Editing a nanobody against a WYL domain-containing protein

The starting design is a nanobody modelled against a WYL domain-containing protein from Chromatiaceae, where it rests on two helical stretches and the loops that follow them. All structures and outcomes here are computed predictions, and none has been checked by experiment.

The target, possibly a single domain of the full protein: MQKYRWEKMKKLQKRICSIPYYRREQYDLLREASIDKETFSISYEEMMAITESTHRDMESKGFHVVRVYVDIYELLEWATSLSISLNPESRTKFAMEKLKELIFSKSVTVCN

The starting nanobody: EVQLVESGGGLVQAGGSLRLSCVASGITLESYIMAWYRQPPGNERDWVATIFRSFTSYADSVKGRFTVSRDNAKNTLYLQMNSLEPEDTATYYCWDLRNNIWGQGTLVTVSS

This is the structural model for those sequences.
Amino acid sequence: MQKYRWEKMKKLQKRICSIPYYRREQYDLLREASIDKETFSISYEEMMAITESTHRDMESKGFHVVRVYVDIYELLEWATSLSISLNPESRTKFAMEKLKELIFSKSVTVCN
Amino acid sequence: EVQLVESGGGLVQAGGSLRLSCVASGITLESYIMAWYRQPPGNERDWVATIFRSFTSYADSVKGRFTVSRDNAKNTLYLQMNSLEPEDTATYYCWDLRNNIWGQGTLVTVSS
Repeated sequence: MQKYRWEKMKKLQKRICSIPYYRREQYDLLREASIDKETFSISYEEMMAITESTHRDMESKGFHVVRVYVDIYELLEWATSLSISLNPESRTKFAMEKLKELIFSKSVTVCN
Repeated sequence: EVQLVESGGGLVQAGGSLRLSCVASGITLESYIMAWYRQPPGNERDWVATIFRSFTSYADSVKGRFTVSRDNAKNTLYLQMNSLEPEDTATYYCWDLRNNIWGQGTLVTVSS
């Protein structure tokens, strides 16, 4: 039973990816904290439209997409405790690490 | 050009207190993500605390004993260290996440 559950979870997790979702009330703080400020020069609504479009594209390719809502304060603690900058790569890495905690999988793919 | 200069280190008895300072030039600390790190003799550098605007966060080993703060008028970051233990002996550094700039450090020695 436990071996069968593990093997089934591995198969499911192979097709799972995460996509970071930002919170409206933290959007300005995220822009100020990030070195790639131009990424957040568009409105929150435009950012969410792009994120939703990416979500659907990955689903059409056969992924089960998991939304990871990013809390700026958790992200800041994580980044500063590791001496890393806030940029597109680190934000997606943060989302991937959060997903791994949820599903206990090493074969997680980051959507983008 | 960004420079960070730590001061306030020294020898203190266990149970004592010290306040470290980090004076910044070339940046306005109010808008930056800043952190304190420490490097015990012969060991790796460890994260201590983070500050960004009103947000602060601490490593578990120092929670309740250390307080990070900022004086915007003096462009100075502080680390108030209370209830010091011999394990707190280290060189303390301030760090600017955006520019990836470190100060030269200030040595704290806690004797029993």

Residues are numbered sequentially along each chain, not by an antibody scheme. Three hydrophobic binder residues gather around the target's Leu76: Ile33 from the first binding loop, CDR1, and Phe52 and Phe55 from CDR2. Nearby, the binder's Thr50 and Ser57 hydrogen bond to the target's Thr80 and Glu77, respectively, and its framework adds contacts through Tyr37 and Trp47. In CDR3, Trp95 and Leu97 cover the target's Thr80 and the loop beyond it, while Arg98 sits close to another positive charge, the target's Lys37. Each variant is compared with the baseline, the best design up to that point.

1. With isoleucine in place of Leu97, the nanobody is predicted to bind more weakly. The leucine rests against the target's Thr80 and Ser85, whereas the variant cannot be placed reliably on the target. Isoleucine is the same size but branches closer to the backbone, so shape may be the problem. Leu97 stays.

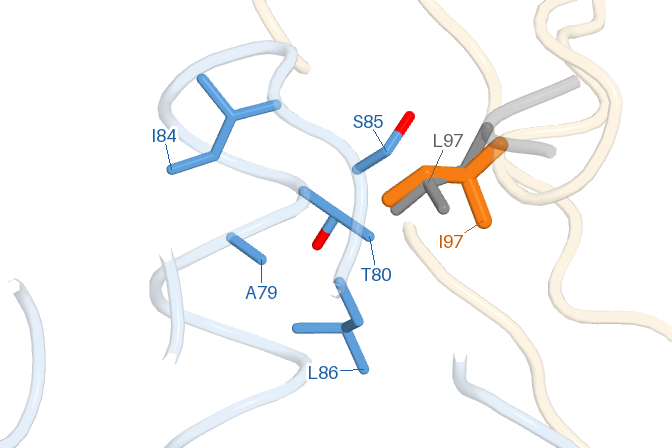
Isoleucine (orange) in place of the binder's Leu97 (gray), with target residues including Thr80, Ser85 and Leu86 in blue. In every panel, a dashed line is a polar contact in that particular model; only those that persist from model to model count as bonds in the text.

2. Tryptophan in place of Phe52, leucine in place of Arg53 and glycine in place of Trp95 together score below the baseline. In the baseline, Phe52 lies against the target's Leu29, Ala33 and Leu76, Arg53 only grazes the target, and Trp95 covers its Thr80 and Ser83. The variant has no dependable binding geometry. Enlarging one ring could cause crowding and deleting another could leave a gap, but these effects cannot be separated, and all three edits are dropped.

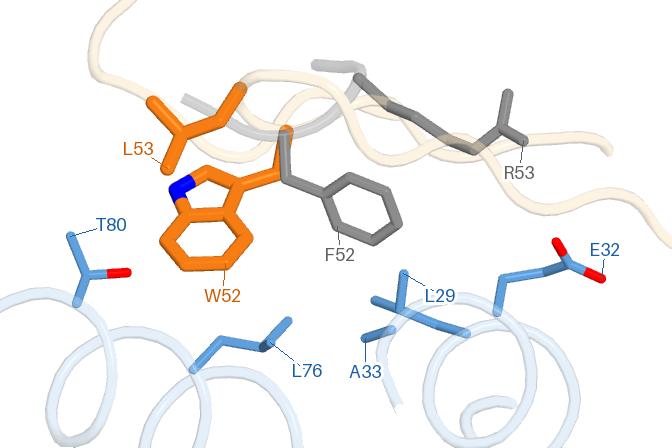
Tryptophan in place of Phe52 and leucine in place of Arg53, near the target's Leu29, Glu32, Ala33 and Leu76.

3. Valine in place of Thr50, arginine in place of Ser57 and leucine in place of Arg98 are predicted to be deleterious as a set. The variant's position is uncertain, so the explanation rests on the old contacts. Leucine would remove the like charge beside the target's Lys37, but valine lacks the hydroxyl that bonds to its Thr80, and arginine may be too long to take over serine's bond to its Glu77. The starting design remains the baseline.

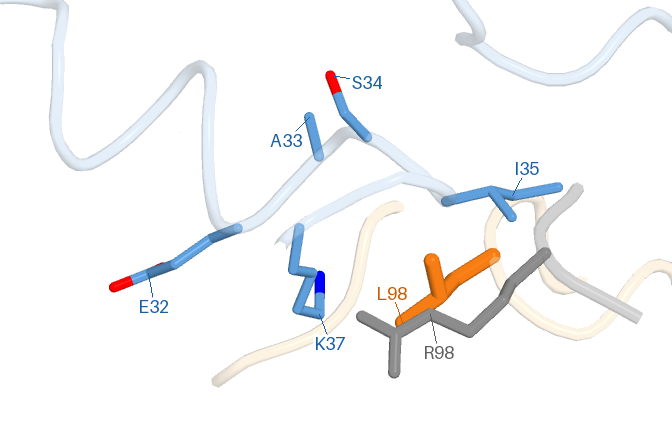
Leucine in place of Arg98, beside the target's Glu32, Ile35 and Lys37.

4. A variant with valine in place of Ile33 and phenylalanine in place of Tyr58 scores far above the baseline. Valine, one carbon smaller, touches the same target residues as isoleucine, Ala33 and Leu76. The binder's position 58 goes from having no lasting contact to brushing the target's Glu77. These small differences do not explain so large a gain, and neither edit is tested alone. Both enter the baseline.

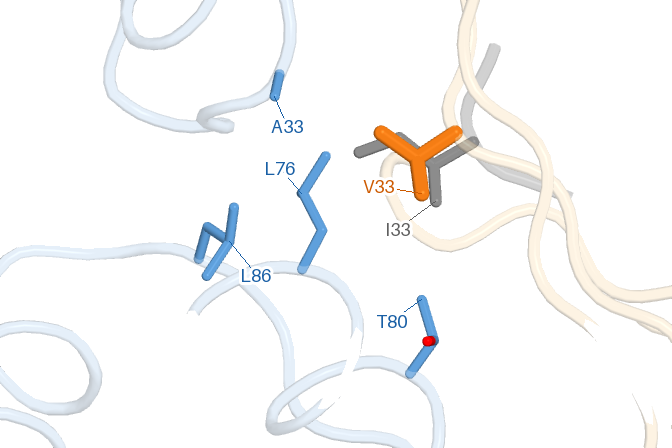
Valine in place of the binder's Ile33, with the target's Ala33, Leu76, Thr80 and Leu86.

5. Phenylalanine in place of Thr50 is predicted to weaken binding. The ring spreads over the target's Leu76, Glu77 and Thr80 but gives up threonine's hydrogen bond to Thr80. Other binder residues adjust: Trp47 gains a bond to that same threonine, while Tyr37 loses one to the backbone of the target's Ser81. A small polar side chain seems to suit this spot better than a broad hydrophobic one, so Thr50 is retained.

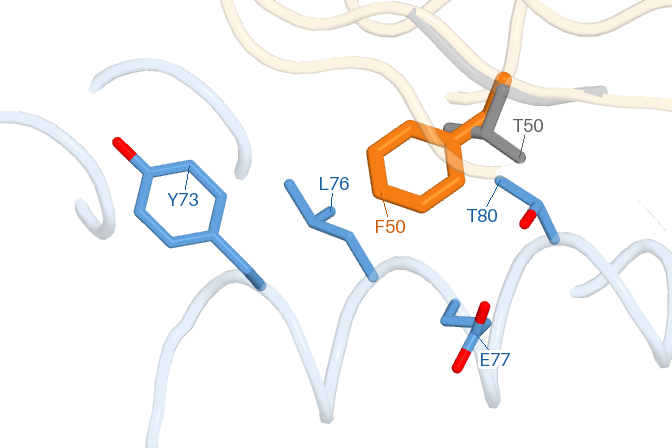
Phenylalanine in place of Thr50, alongside the target's Leu76, Glu77 and Thr80.

6. Lysine in place of Ser31, paired with methionine in place of Arg98, is predicted to be about neutral. Methionine removes the positive charge near the target's Lys37 and settles against its Ala33, and the binder's Leu97 gains a backbone hydrogen bond to the target's Ser85. Lysine, however, loses serine's bond to the target's Glu32 and finds no stable partner. Gains and losses may cancel, and the baseline is unchanged.

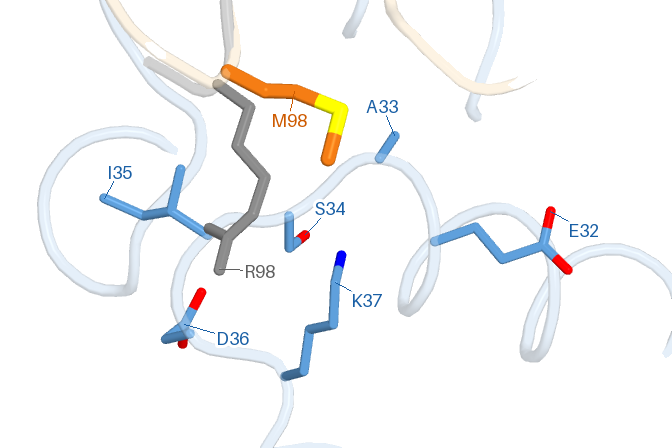
Methionine in place of Arg98, with the target's stretch from Glu32 to Lys37.

7. With proline in place of Phe52 and isoleucine in place of Phe58, the design is predicted to bind much more weakly. No convincing complex emerges. Phe58 has little contact to lose, but Phe52 spans the target's Leu29, Glu32, Ala33 and Leu76. Proline removes that aromatic surface and constrains the backbone, making it the likelier cause, though the pair does not prove it. Neither edit is kept.

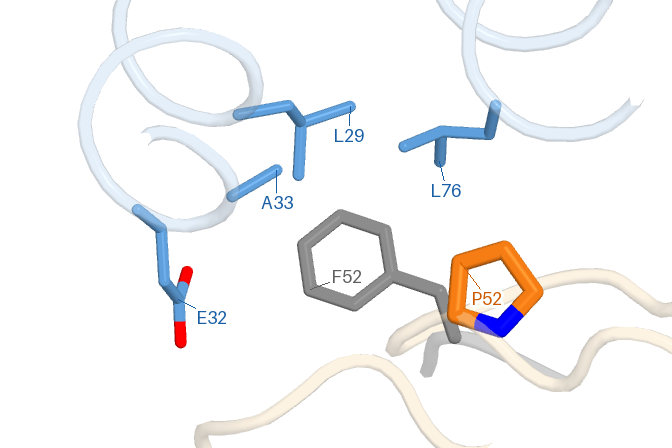
Proline in place of Phe52, overlaid on the baseline's pose near the target's Leu29, Glu32, Ala33 and Leu76.

8. This variant combines proline in place of Phe55, tyrosine in place of Phe58 and phenylalanine in place of Leu97. It scores far below the baseline and is discarded. Phe55 normally leans on the target's Tyr73 and Leu76, and Leu97 lightly touches a patch including the target's Ile84 to Leu86. Lost packing at 55 or extra bulk at 97 could be responsible, but the variant's placement is too uncertain to tell.

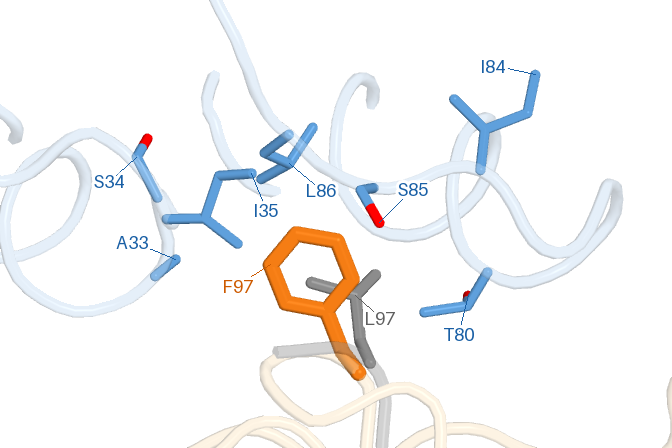
Phenylalanine in place of Leu97, overlaid on the baseline's pose near the target's Ala33, Thr80, Ser85 and Leu86.

9. With tyrosine in place of Phe52, the nanobody is predicted to bind more tightly. The ring still lies against the target's Leu29, Glu32 and Leu76, and the residue now hydrogen bonds to Glu32 and the backbone of Leu29. The binder's Ser31 also gains packing against that glutamate. Since the only chemical difference is a hydroxyl, the gain probably comes from reaching polar partners at the edge of a hydrophobic patch. Tyr52 is carried forward.

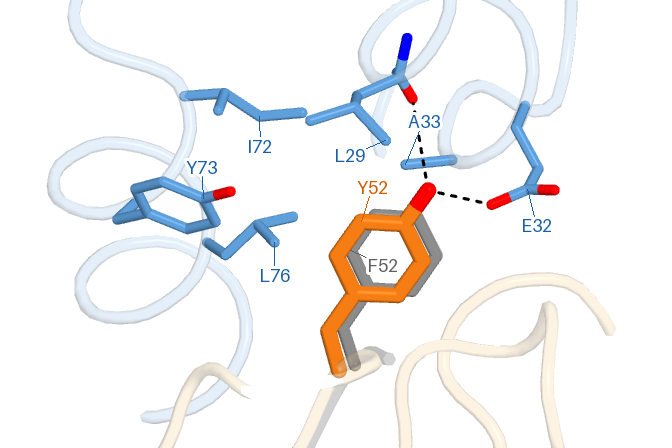
Tyrosine in place of Phe52, among the target's Leu29, Glu32, Ala33 and Leu76.

10. Tryptophan in place of Phe55, tyrosine in place of Phe58 and glutamine in place of Leu97 are together predicted to be beneficial. Where Phe55 now packs only against the target's Tyr73, the larger ring also reaches its Leu76 and Glu77. Glutamine trades packing on the target's Thr80 for hydrogen bonds to the backbone of its Ala33 and Leu86, a job suited to an amide, and bonds through its own backbone to the target's Ser85. Position 58 has no stable contact either way, and the binder's Tyr37 loses bonds to the target's backbone. The credit cannot be divided, and all three edits join the baseline.

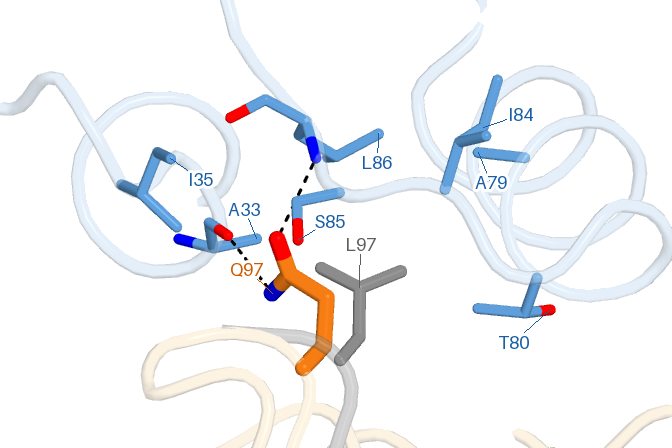
Glutamine in place of Leu97, with the target's Ala33, Thr80, Ser85 and Leu86.

11. Putting tyrosine in place of Thr50 and leucine in place of both Tyr52 and Arg53 is predicted to be strongly deleterious. In the baseline, Thr50 bonds to the target's Thr80, Tyr52 bonds to its Leu29 and Glu32, and Arg53 forms a salt bridge with that glutamate. Leucine side chains can make none of these polar links, and tyrosine may be too bulky at 50. The variant has no trustworthy pose in which to check this, and the baseline stands.

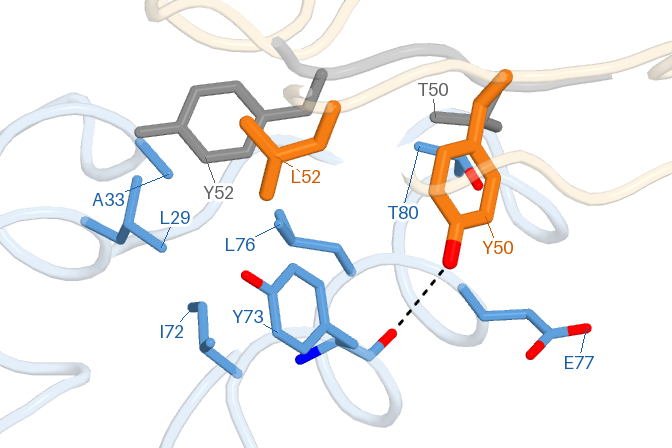
Leucine in place of Tyr52 and tyrosine in place of Thr50, near the target's Leu29, Leu76, Glu77 and Thr80.

12. Lysine in place of Thr50, arginine in place of Tyr52 and lysine in place of Arg53 give a variant that scores far below the baseline. Its binding mode is unresolved. The target's Glu32 and Glu77 offer negative charge nearby, but Thr50 and Tyr52 also cover uncharged surface, including the target's Leu29, Leu76 and Thr80. Burying long, charged side chains there is probably costly. The edits are set aside.

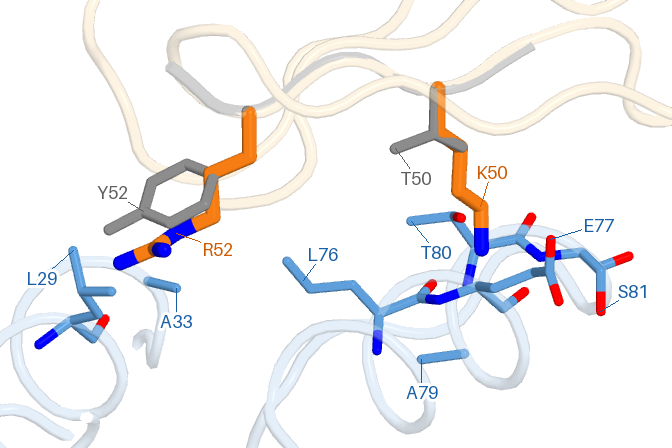
Arginine in place of Tyr52 and lysine in place of Thr50, overlaid on the baseline's pose by the target's Leu29, Leu76, Glu77 and Thr80.

13. Alanine in place of Tyr52 makes a design that is predicted to bind much more weakly. A methyl group can replace neither the ring's packing across the two target helices nor the hydrogen bonds to the target's Leu29 and Glu32. The variant cannot be positioned with confidence, but as a single edit it shows how heavily the prediction depends on Tyr52, which stays.

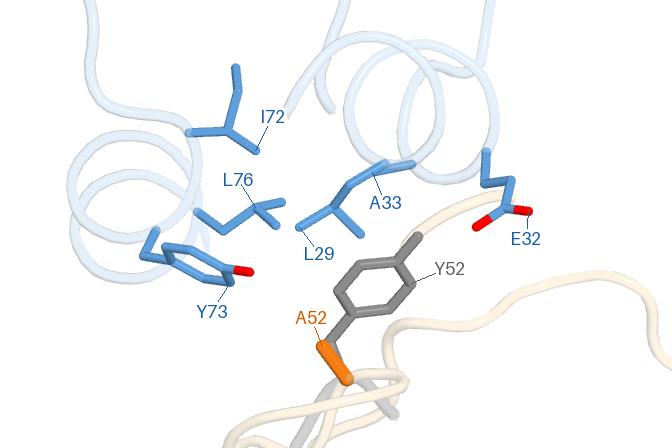
Alanine in place of Tyr52, facing the target's Leu29, Glu32, Ala33 and Leu76.

14. The combination of phenylalanine in place of Tyr52, tyrosine in place of Trp55 and methionine in place of Gln97 scores far below the baseline. Position 52 loses its hydrogen bonds, position 55 keeps only the target's Tyr73, and the binder's Ser57 lets go of the target's Glu77. Methionine packs widely and keeps the backbone bond to the target's Ser85, but lacks glutamine's bonds to its Ala33 and Leu86. The added hydrophobic contact apparently fails to offset these losses, and none of the edits is adopted.

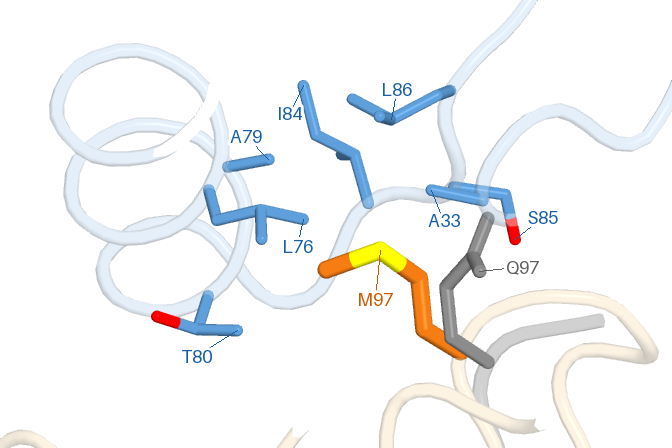
Methionine in place of Gln97, among the target's Leu76, Ala79, Thr80, Ser85 and Leu86.

15. With lysine in place of Ser31, alanine in place of Val33 and threonine in place of Arg53, predicted binding is much weaker. The target's Glu32 loses its packing with Ser31, its salt bridge with Arg53 and even its hydrogen bond with the unedited Tyr52. The new alanine hardly reaches the target's Leu76, and the binder's Thr50 loses its bond to the target's Thr80. Both the broken polar network and the thinner packing may contribute. The baseline holds.

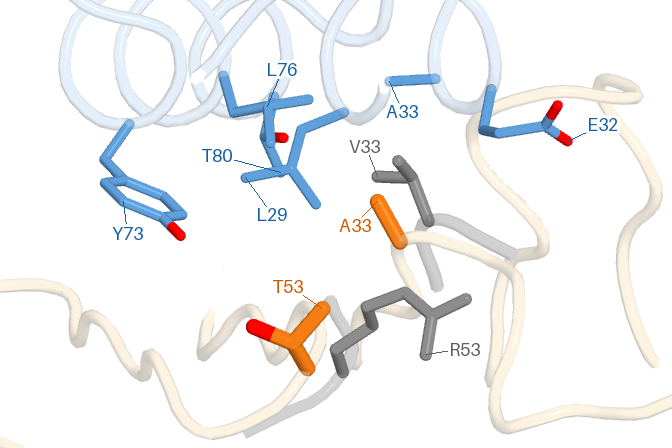
Alanine in place of Val33 and threonine in place of Arg53, with the target's Leu29, Glu32, Tyr73 and Leu76.

16. Isoleucine in place of Tyr52 is predicted to be deleterious. It still touches the target's Leu29 and Ala33, but makes no hydrogen bonds and no longer packs against its Glu32 or Leu76. The binder's Trp55 and Ser57 also lose packing against the target's Glu77. A mid-sized hydrophobic residue seems to do part of tyrosine's job, which fits a smaller drop than with alanine. Tyr52 is kept.

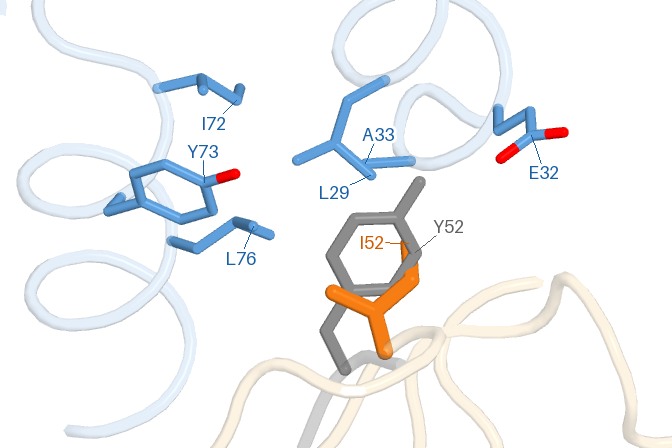
Isoleucine in place of Tyr52, beside the target's Leu29, Glu32, Ala33 and Leu76.

The best design overall is variant 10: EVQLVESGGGLVQAGGSLRLSCVASGITLESYVMAWYRQPPGNERDWVATIYRSWTSYADSVKGRFTVSRDNAKNTLYLQMNSLEPEDTATYYCWDQRNNIWGQGTLVTVSS

It scores far above the starting design, and its interface is modelled with confidence. It carries valine in place of Ile33, tyrosine in place of Phe52, tryptophan in place of Phe55 and glutamine in place of Leu97. Position 58 is back to its original tyrosine.

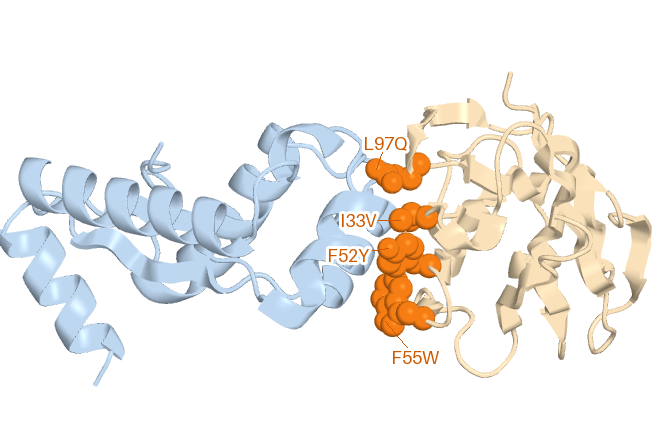
The final complex, with the target in pale blue, the binder in pale orange and the side chains that differ from the start as orange spheres.

Against this target, the predictions favor hydrophobic packing around its Leu76, bordered by hydrogen bonds. The clearest preference is for tyrosine at binder position 52, where it covers the target's Leu29, Ala33 and Leu76 and bonds to its Glu32. Phenylalanine, isoleucine and especially alanine do less well. At binder position 50, a small threonine bonded to the target's Thr80 is preferred to phenylalanine.

With support only from combined edits, the predictions also favor a binder with compact valine at 33, broad tryptophan at 55 and glutamine at 97 to reach the target's backbone. The best design keeps Arg53 and Ser57 paired with the target's Glu32 and Glu77, and Tyr37, Trp47 and Trp95 along the target's Thr80 to Ser83. The changes to avoid, also mostly seen in combination, are proline in place of the contacting CDR2 aromatics, long charged residues at binder positions 50 and 52, and edits that leave the target's Glu32 without partners.